Mutations in a nanobody designed against a Pseudoclavibacter N-acetyltransferase

The target is an N-acetyltransferase from Pseudoclavibacter.

Target sequence: MDGMSGTVFRQDTESERFVLRDEEGALLSAVDYRVNGPVIALTHVFTPPALRGRGWAAEAMRHTVDHIAQQGDLRVRPSCWYAARWFERHPERASLLVDASAAH

Starting nanobody, numbered sequentially along the chain: EVQLVESGGGQVETGGSLRLSCQASGSTDSISVMAWFRQRPGKEREFVATIESSDGSTTYGSSVKGRFTISRDNAKSTVYLQMNSLKPEDTAVYYCYAFYGFNPSWGQGTQVTVSS

Here is the predicted structure of the unmutated complex.
Amino acid sequence: MDGMSGTVFRQDTESERFVLRDEEGALLSAVDYRVNGPVIALTHVFTPPALRGRGWAAEAMRHTVDHIAQQGDLRVRPSCWYAARWFERHPERASLLVDASAAH
Amino acid sequence: EVQLVESGGGQVETGGSLRLSCQASGSTDSISVMAWFRQRPGKEREFVATIESSDGSTTYGSSVKGRFTISRDNAKSTVYLQMNSLKPEDTAVYYCYAFYGFNPSWGQGTQVTVSS
């Protein structure tokens, strides 16, 4: 349950990424993005090699998606394979996705 | 590209049953998940049920579990939603959803109205 204990999530607008860190400031995972109009594209998900396989990328994605949903003004394009797989595994969040039939 | 067309909506009395269909066309081999969502009056679109293409695994929203069944026709790119023991709160526009490649696709929706 407490996968968020000891973590800090933040949007870094200057570097265009969402960052999940531990309480000591060490990077756990990051989600790179680009905003174009009403669409936020999630372009890369990174986890330091030594920390892979522990679920940090999934936690960073969950925080990212929750943050976007709370703001309410953007639709998500999963533009990397990890983000696409995350939405594949979380179809209950599909209403946030930009509609492919509306894409140009 | 994947296109989705829903059918089977209509008006039904409380306690009744209805079966929705959704036919997918286009690049259907790339579909990994199909699902049903609904939008009740004044509410946000909400998850109803999903079926995985790979193994047929299903998941349901808590408000419909035990009453609704999602299924897939293996010979056609079609999914169904069997809705039993319908209640007035099931009144909504029901949307078919497919995830393919990196993309969602949504149908236009079909209205279900459950009268008391």

All structures and binding outcomes described here come from a predictive model, and none has been measured.

The first design changes proline 104 to leucine in the binder's CDR3, where the proline rests against target Leu97. The mutation is predicted to weaken binding. The model cannot place this variant reliably, so its contacts are unknown, but leucine may be too bulky for the space.

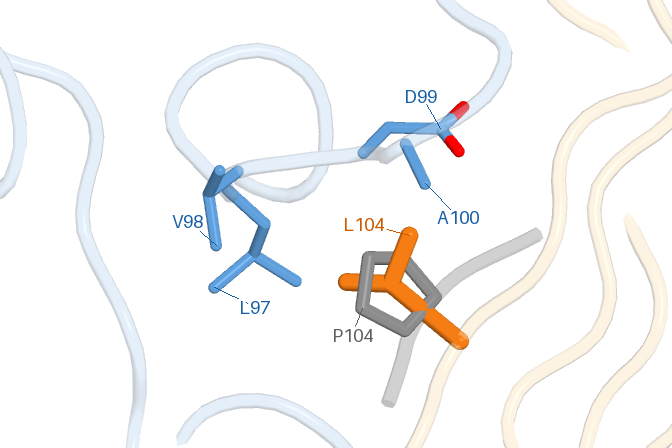
Proline 104 to leucine near target Leu97 to Ala100, with the old side chain gray, the new one orange and target residues blue. Dashes in these pictures mark polar contacts in a single prediction; the discussion ignores those that don't recur across predictions.

Also in CDR3, phenylalanine 99 to tyrosine alters a ring that lies against target Glu88 and Leu97. Predicted binding is reduced. No dependable complex emerges, and one possibility is that this baseline does not readily accommodate the added hydroxyl.

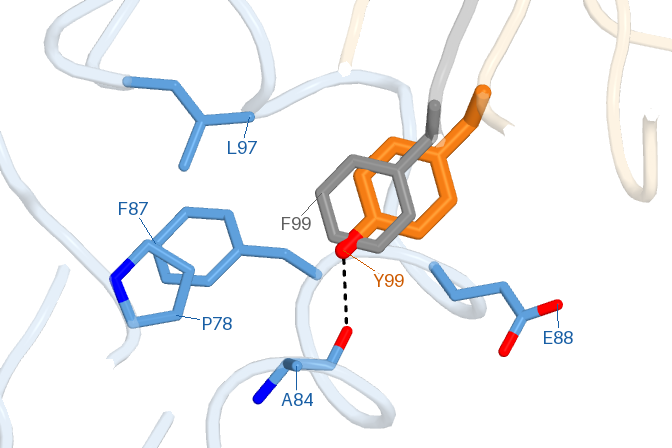
Phenylalanine 99 to tyrosine, with target Ala84, Phe87, Glu88 and Leu97.

In CDR2, glutamate 52 to arginine replaces a residue that has no persistent contact with the target. The change is computed to be favorable, and this design becomes the baseline. Arg52 forms a hydrogen bond to the backbone of target Glu88. Exchanging a negative charge for a positive one near that acidic residue may also relieve repulsion.

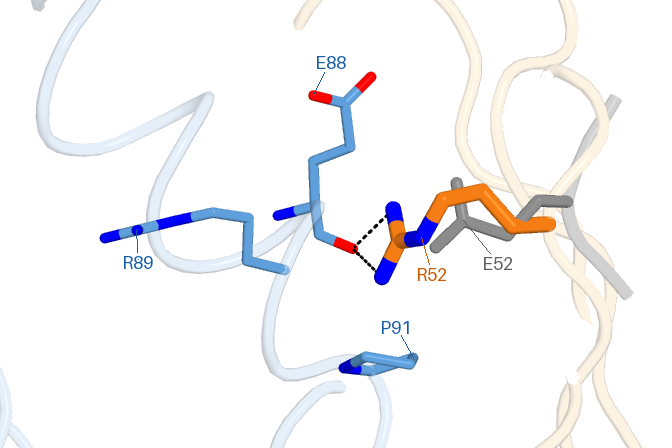
Glutamate 52 to arginine, with target Glu88, Arg89 and Pro91.

Proline 104 to arginine revisits the binder position that touches target Leu97. This design is much less likely to bind, by the model. Its placement is uncertain, but a long, charged side chain is plausibly a poor match for a close, nonpolar contact.

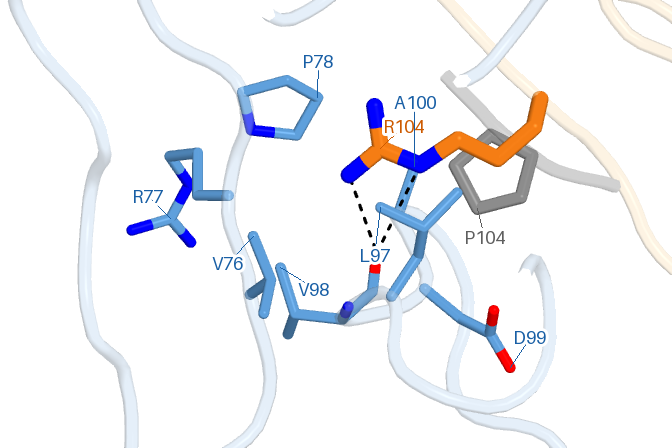
Proline 104 to arginine, with target Val76 to Pro78 and Leu97 to Ala100.

The next design changes the binder's phenylalanine 99 to glutamate, removing the ring that meets target Glu88 and Leu97. The mutation is predicted to be severely damaging, and no reliable arrangement is found. Glutamate would give up hydrophobic contact and bring a like charge close to target Glu88, either of which could explain the loss.

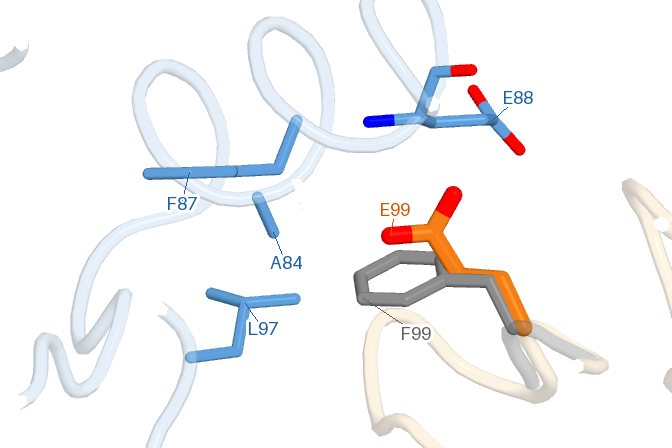
Phenylalanine 99 to glutamate, laid onto the earlier design's pose, with target Ala84, Phe87, Glu88 and Leu97.

In CDR1, valine 33 to lysine replaces a compact side chain that sits against target Pro91. Predicted binding is sharply reduced. The model settles on no clear binding mode, and the likely difficulty is fitting a long, charged residue against the nonpolar proline ring.

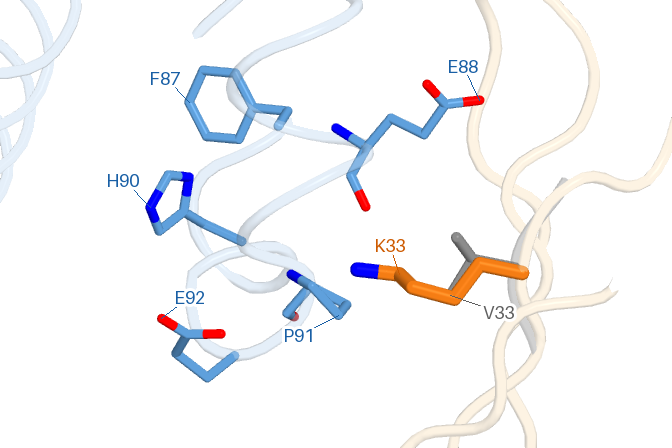
Valine 33 to lysine, laid onto the earlier design's pose, with target Glu88, Pro91 and Glu92.

Phenylalanine 102 to arginine alters a CDR3 residue that contacts target Trp81 and Ala84. The mutation is predicted to be tolerated, with no clear gain, and is not kept. Arg102 retains both partners, reaches target Cys80 and hydrogen-bonds to the backbone of target Ser79. Its long side chain and added polar interaction may compensate for the missing ring.

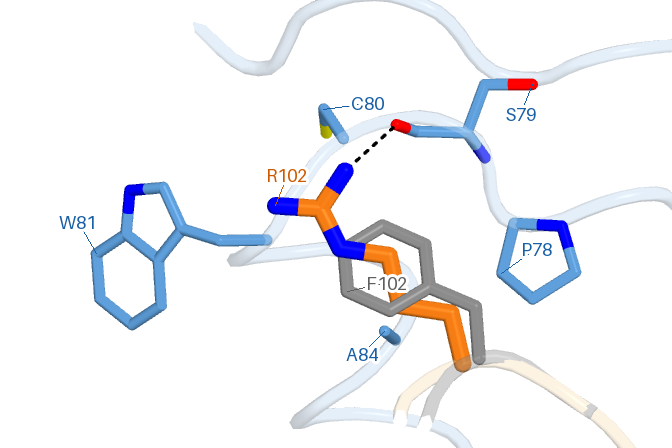
Phenylalanine 102 to arginine, with target Ser79, Cys80, Trp81 and Ala84.

Proline 104 to valine is a further substitution at the binder's contact with target Leu97. Predicted binding is essentially unchanged, and the baseline stands. Val104 keeps that contact, although binder Ser32 no longer lies against target Glu88. Valine is nonpolar and close to proline in size, which probably lets it occupy the same space.

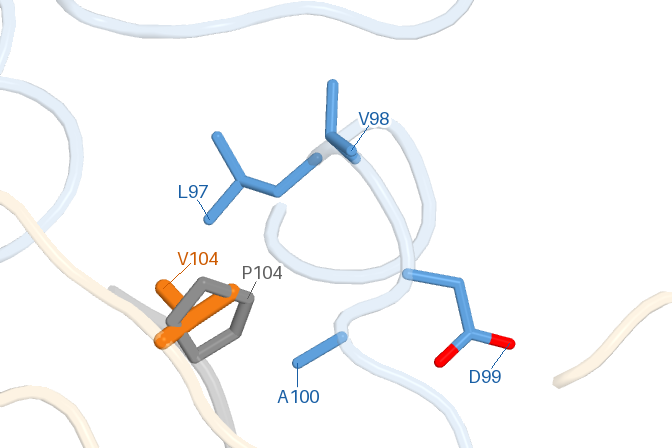
Proline 104 to valine, with target Leu97 to Ala100.

The neighboring CDR3 mutation, asparagine 103 to leucine, replaces a residue with no consistent target contact in this baseline. It is computed to be neutral and is not carried forward. Leu103 meets target Ala100, and binder Phe99 gains contact with target Phe87, but these additions bring no evident advantage.

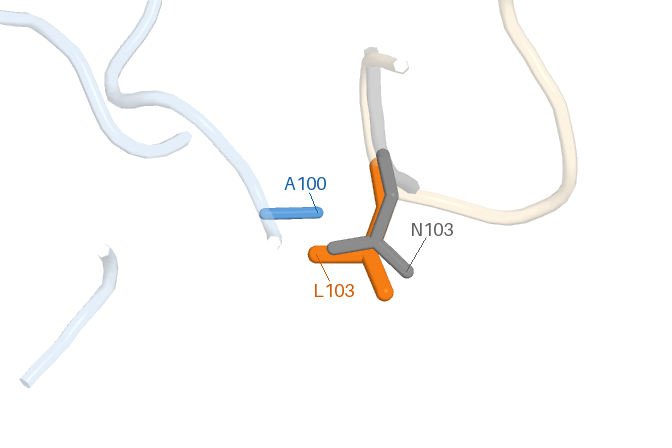
Asparagine 103 to leucine, with target Ala100.

Phenylalanine 102 to tryptophan enlarges the binder ring that touches target Trp81 and Ala84. This is predicted to strengthen binding, and Trp102 joins Arg52 in the baseline. The indole keeps the existing contacts and extends over target Ser79 and Cys80. A broader aromatic face probably covers this patch more completely.

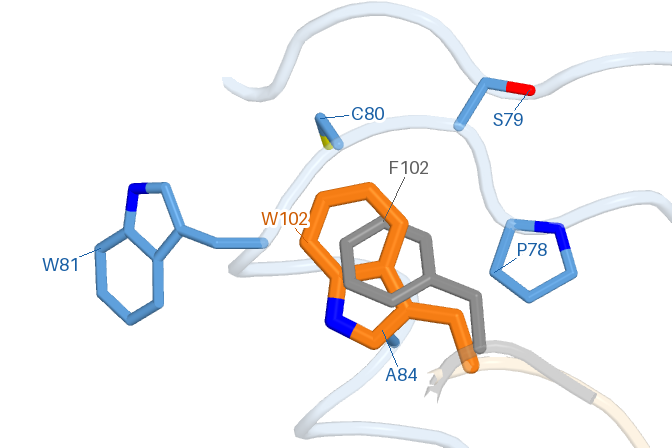
Phenylalanine 102 to tryptophan, with target Ser79, Cys80, Trp81 and Ala84.

At the base of CDR3, tyrosine 97 to valine shortens a side chain that rests on target Ala94. The change is computed to be strongly unfavorable. Without a trustworthy complex the reason is uncertain, but valine may be too short to reach the small alanine, leaving a gap.

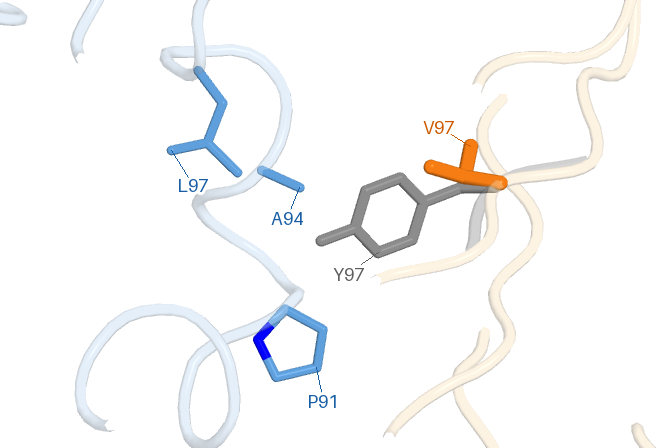
Tyrosine 97 to valine, laid onto the earlier design's pose, with target Pro91, Ala94 and Leu97.

Tyrosine 97 to phenylalanine removes only the hydroxyl from the same binder residue beside target Ala94. Predicted binding is reduced, though less than with valine. Phe97 still touches Ala94, so the contacts do not explain the loss. The comparison suggests that both the ring and the hydroxyl contribute.

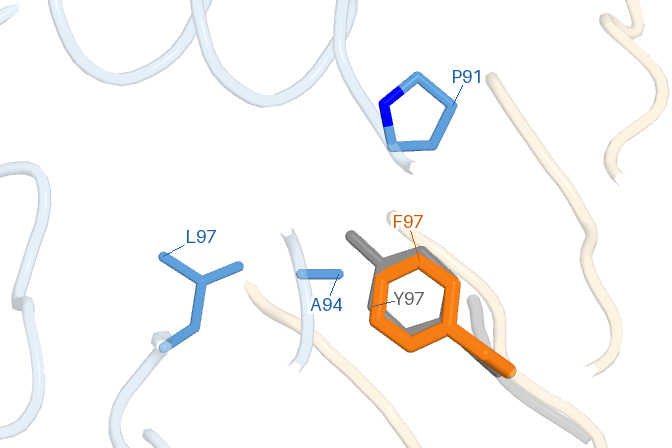
Tyrosine 97 to phenylalanine, with target Pro91, Ala94 and Leu97.

Phenylalanine 99 to tyrosine is now applied to the baseline carrying Arg52 and Trp102, in which the binder's ring contacts target Ala84, Phe87, Glu88 and Leu97. Here it is predicted to be tolerated, without a gain, and phenylalanine stays. Tyr99 hydrogen-bonds to the backbone of Ala84 and retains the other contacts. Since the same mutation was computed to be unfavorable earlier, its cost appears to depend on the surrounding residues.

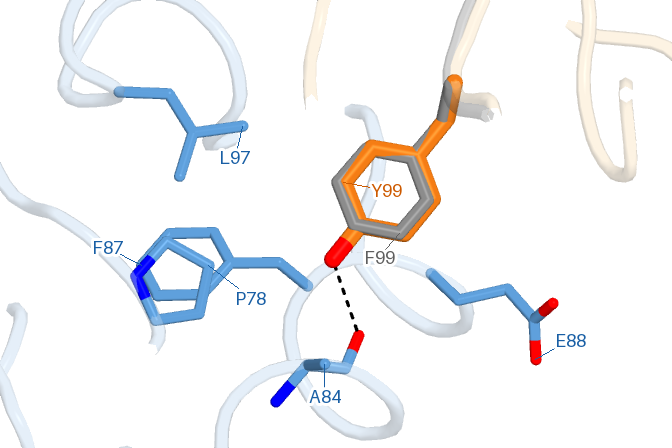
Phenylalanine 99 to tyrosine, with target Ala84, Phe87, Glu88 and Leu97.

Valine 33 to lysine is also repeated on this baseline, where the binder's valine touches target Glu88 as well as Pro91. The design is far less likely to bind, by the model, and again lacks a well-defined placement. The nearby glutamate does not rescue lysine, which suggests that compact nonpolar contact matters more here than charge pairing.

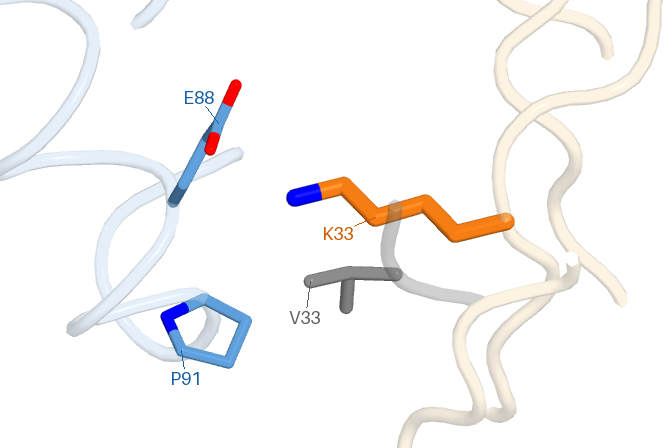
Valine 33 to lysine, with target Glu88 and Pro91.

In CDR2, threonine 50 to phenylalanine replaces another small residue adjoining target Pro91. The mutation is predicted to weaken binding. Phe50 still contacts the proline but finds no new partner, so its extra bulk may simply crowd the interface.

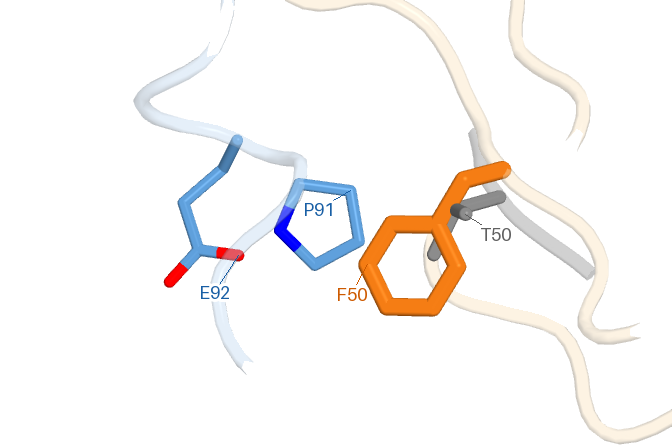
Threonine 50 to phenylalanine, with target Pro91 and Glu92.

Tryptophan 102 to serine removes the binder ring that spans target Ser79, Cys80, Trp81 and Ala84. The change is computed to be unfavorable. Ser102 only grazes target Pro78 and Ala84. Taken with the results for phenylalanine and arginine, this implies that the position needs a side chain large enough to cover the patch.

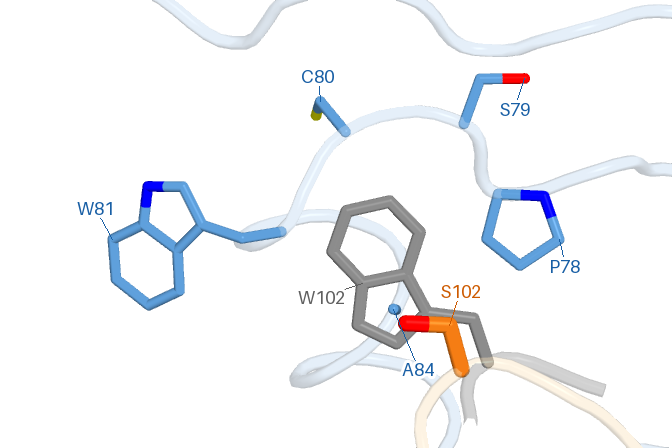
Tryptophan 102 to serine, with target Pro78 to Trp81 and Ala84.

Proline 104 to alanine trims the binder residue lying against target Leu97. The mutation is predicted to be advantageous and enters the baseline. Ala104 preserves the Leu97 contact and forms a backbone-to-backbone hydrogen bond with target Ala100, while the binder's framework Trp106 gains a backbone hydrogen bond to target Ser101. Replacing proline frees an amide hydrogen, but valine, leucine and arginine do so too, without benefit. Alanine's small size probably allows the chains to approach closely enough to pair.

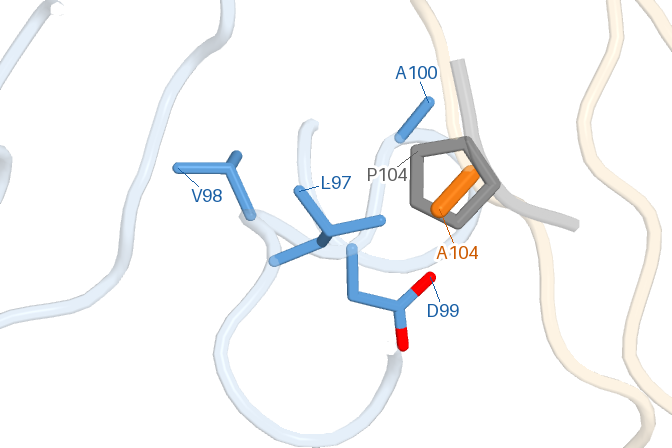
Proline 104 to alanine, with target Leu97 to Ala100.

Tyrosine 97 to arginine exchanges the binder's ring at target Ala94 for a flexible, charged side chain. It is predicted to be highly damaging. The model offers no credible complex, but arginine presumably cannot reproduce the fit of tyrosine against this nonpolar spot.

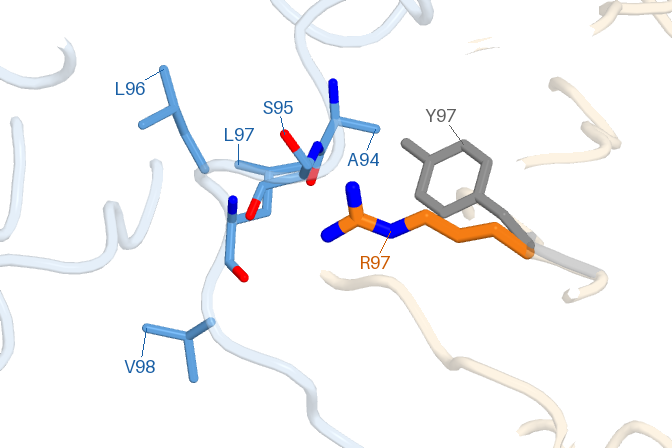
Tyrosine 97 to arginine, laid onto the earlier design's pose, with target Ala94 to Val98.

In CDR3, serine 105 to glycine removes a side chain from a residue that only brushes target Asp99, Ala100 and Ser101. Predicted binding is improved, and the mutation is kept. Gly105 retains just a faint contact with Ser101, so direct contacts do not account for the gain. Added backbone freedom may help its neighbors in the binder, Ala104 and Trp106, settle against the target.

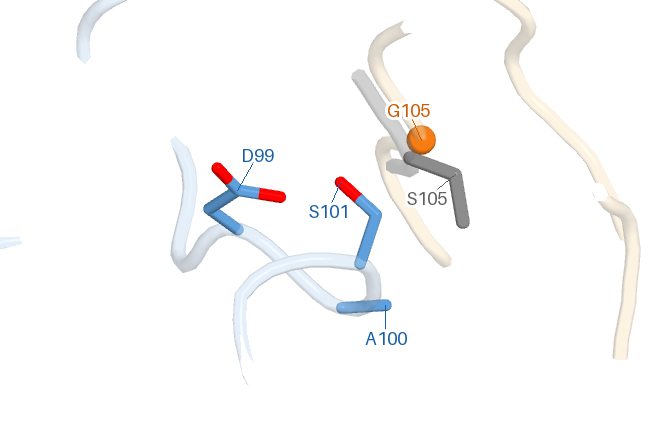
Serine 105 to glycine, with target Asp99, Ala100 and Ser101.

The best design overall combines glutamate 52 to arginine, phenylalanine 102 to tryptophan, proline 104 to alanine and serine 105 to glycine. It is much more likely to bind than the starting nanobody, by the model, and its interface is predicted with confidence.

Its sequence is: EVQLVESGGGQVETGGSLRLSCQASGSTDSISVMAWFRQRPGKEREFVATIRSSDGSTTYGSSVKGRFTISRDNAKSTVYLQMNSLKPEDTAVYYCYAFYGWNAGWGQGTQVTVSS

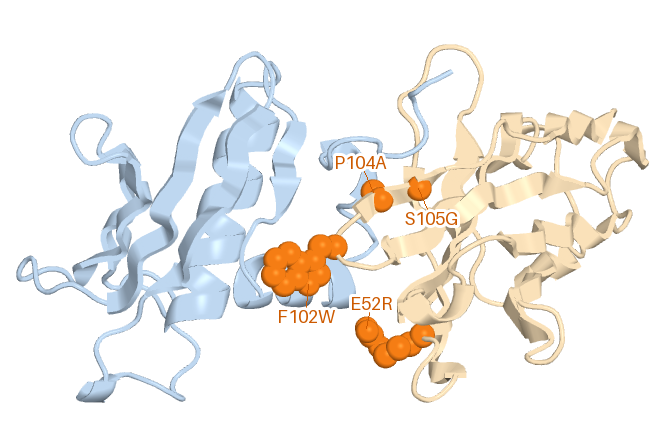
The whole final complex, with the target pale blue, the binder pale orange and side chains that differ from the start as orange spheres.

Against this target, the predictions favor an interface carried largely by aromatic residues in the binder's CDR3. Position 102 needs a large side chain over target Ser79 to Trp81 and Ala84, with tryptophan the best of those tried. Position 99 favors phenylalanine against target Ala84, Phe87, Glu88 and Leu97, and position 97 favors tyrosine on target Ala94. Small residues suit binder positions 104 and 105, where the chain runs alongside target Ala100 and Ser101 and forms backbone hydrogen bonds.

Around target Pro91, the model prefers the binder's compact Val33 and Thr50. Arginine is favored over glutamate at binder position 52, although its hydrogen bond is not a steady feature of the final complex. Binder Ser32 hydrogen-bonds to target Glu88, and framework Phe37, Phe47 and Trp106 together cover target Glu92 and Ala94, but these positions were not varied. The predictions argue against the charged residues tried at binder positions 33, 97, 99 and 104, against added bulk at 50 and 104, and against small replacements for the rings at 97 and 102.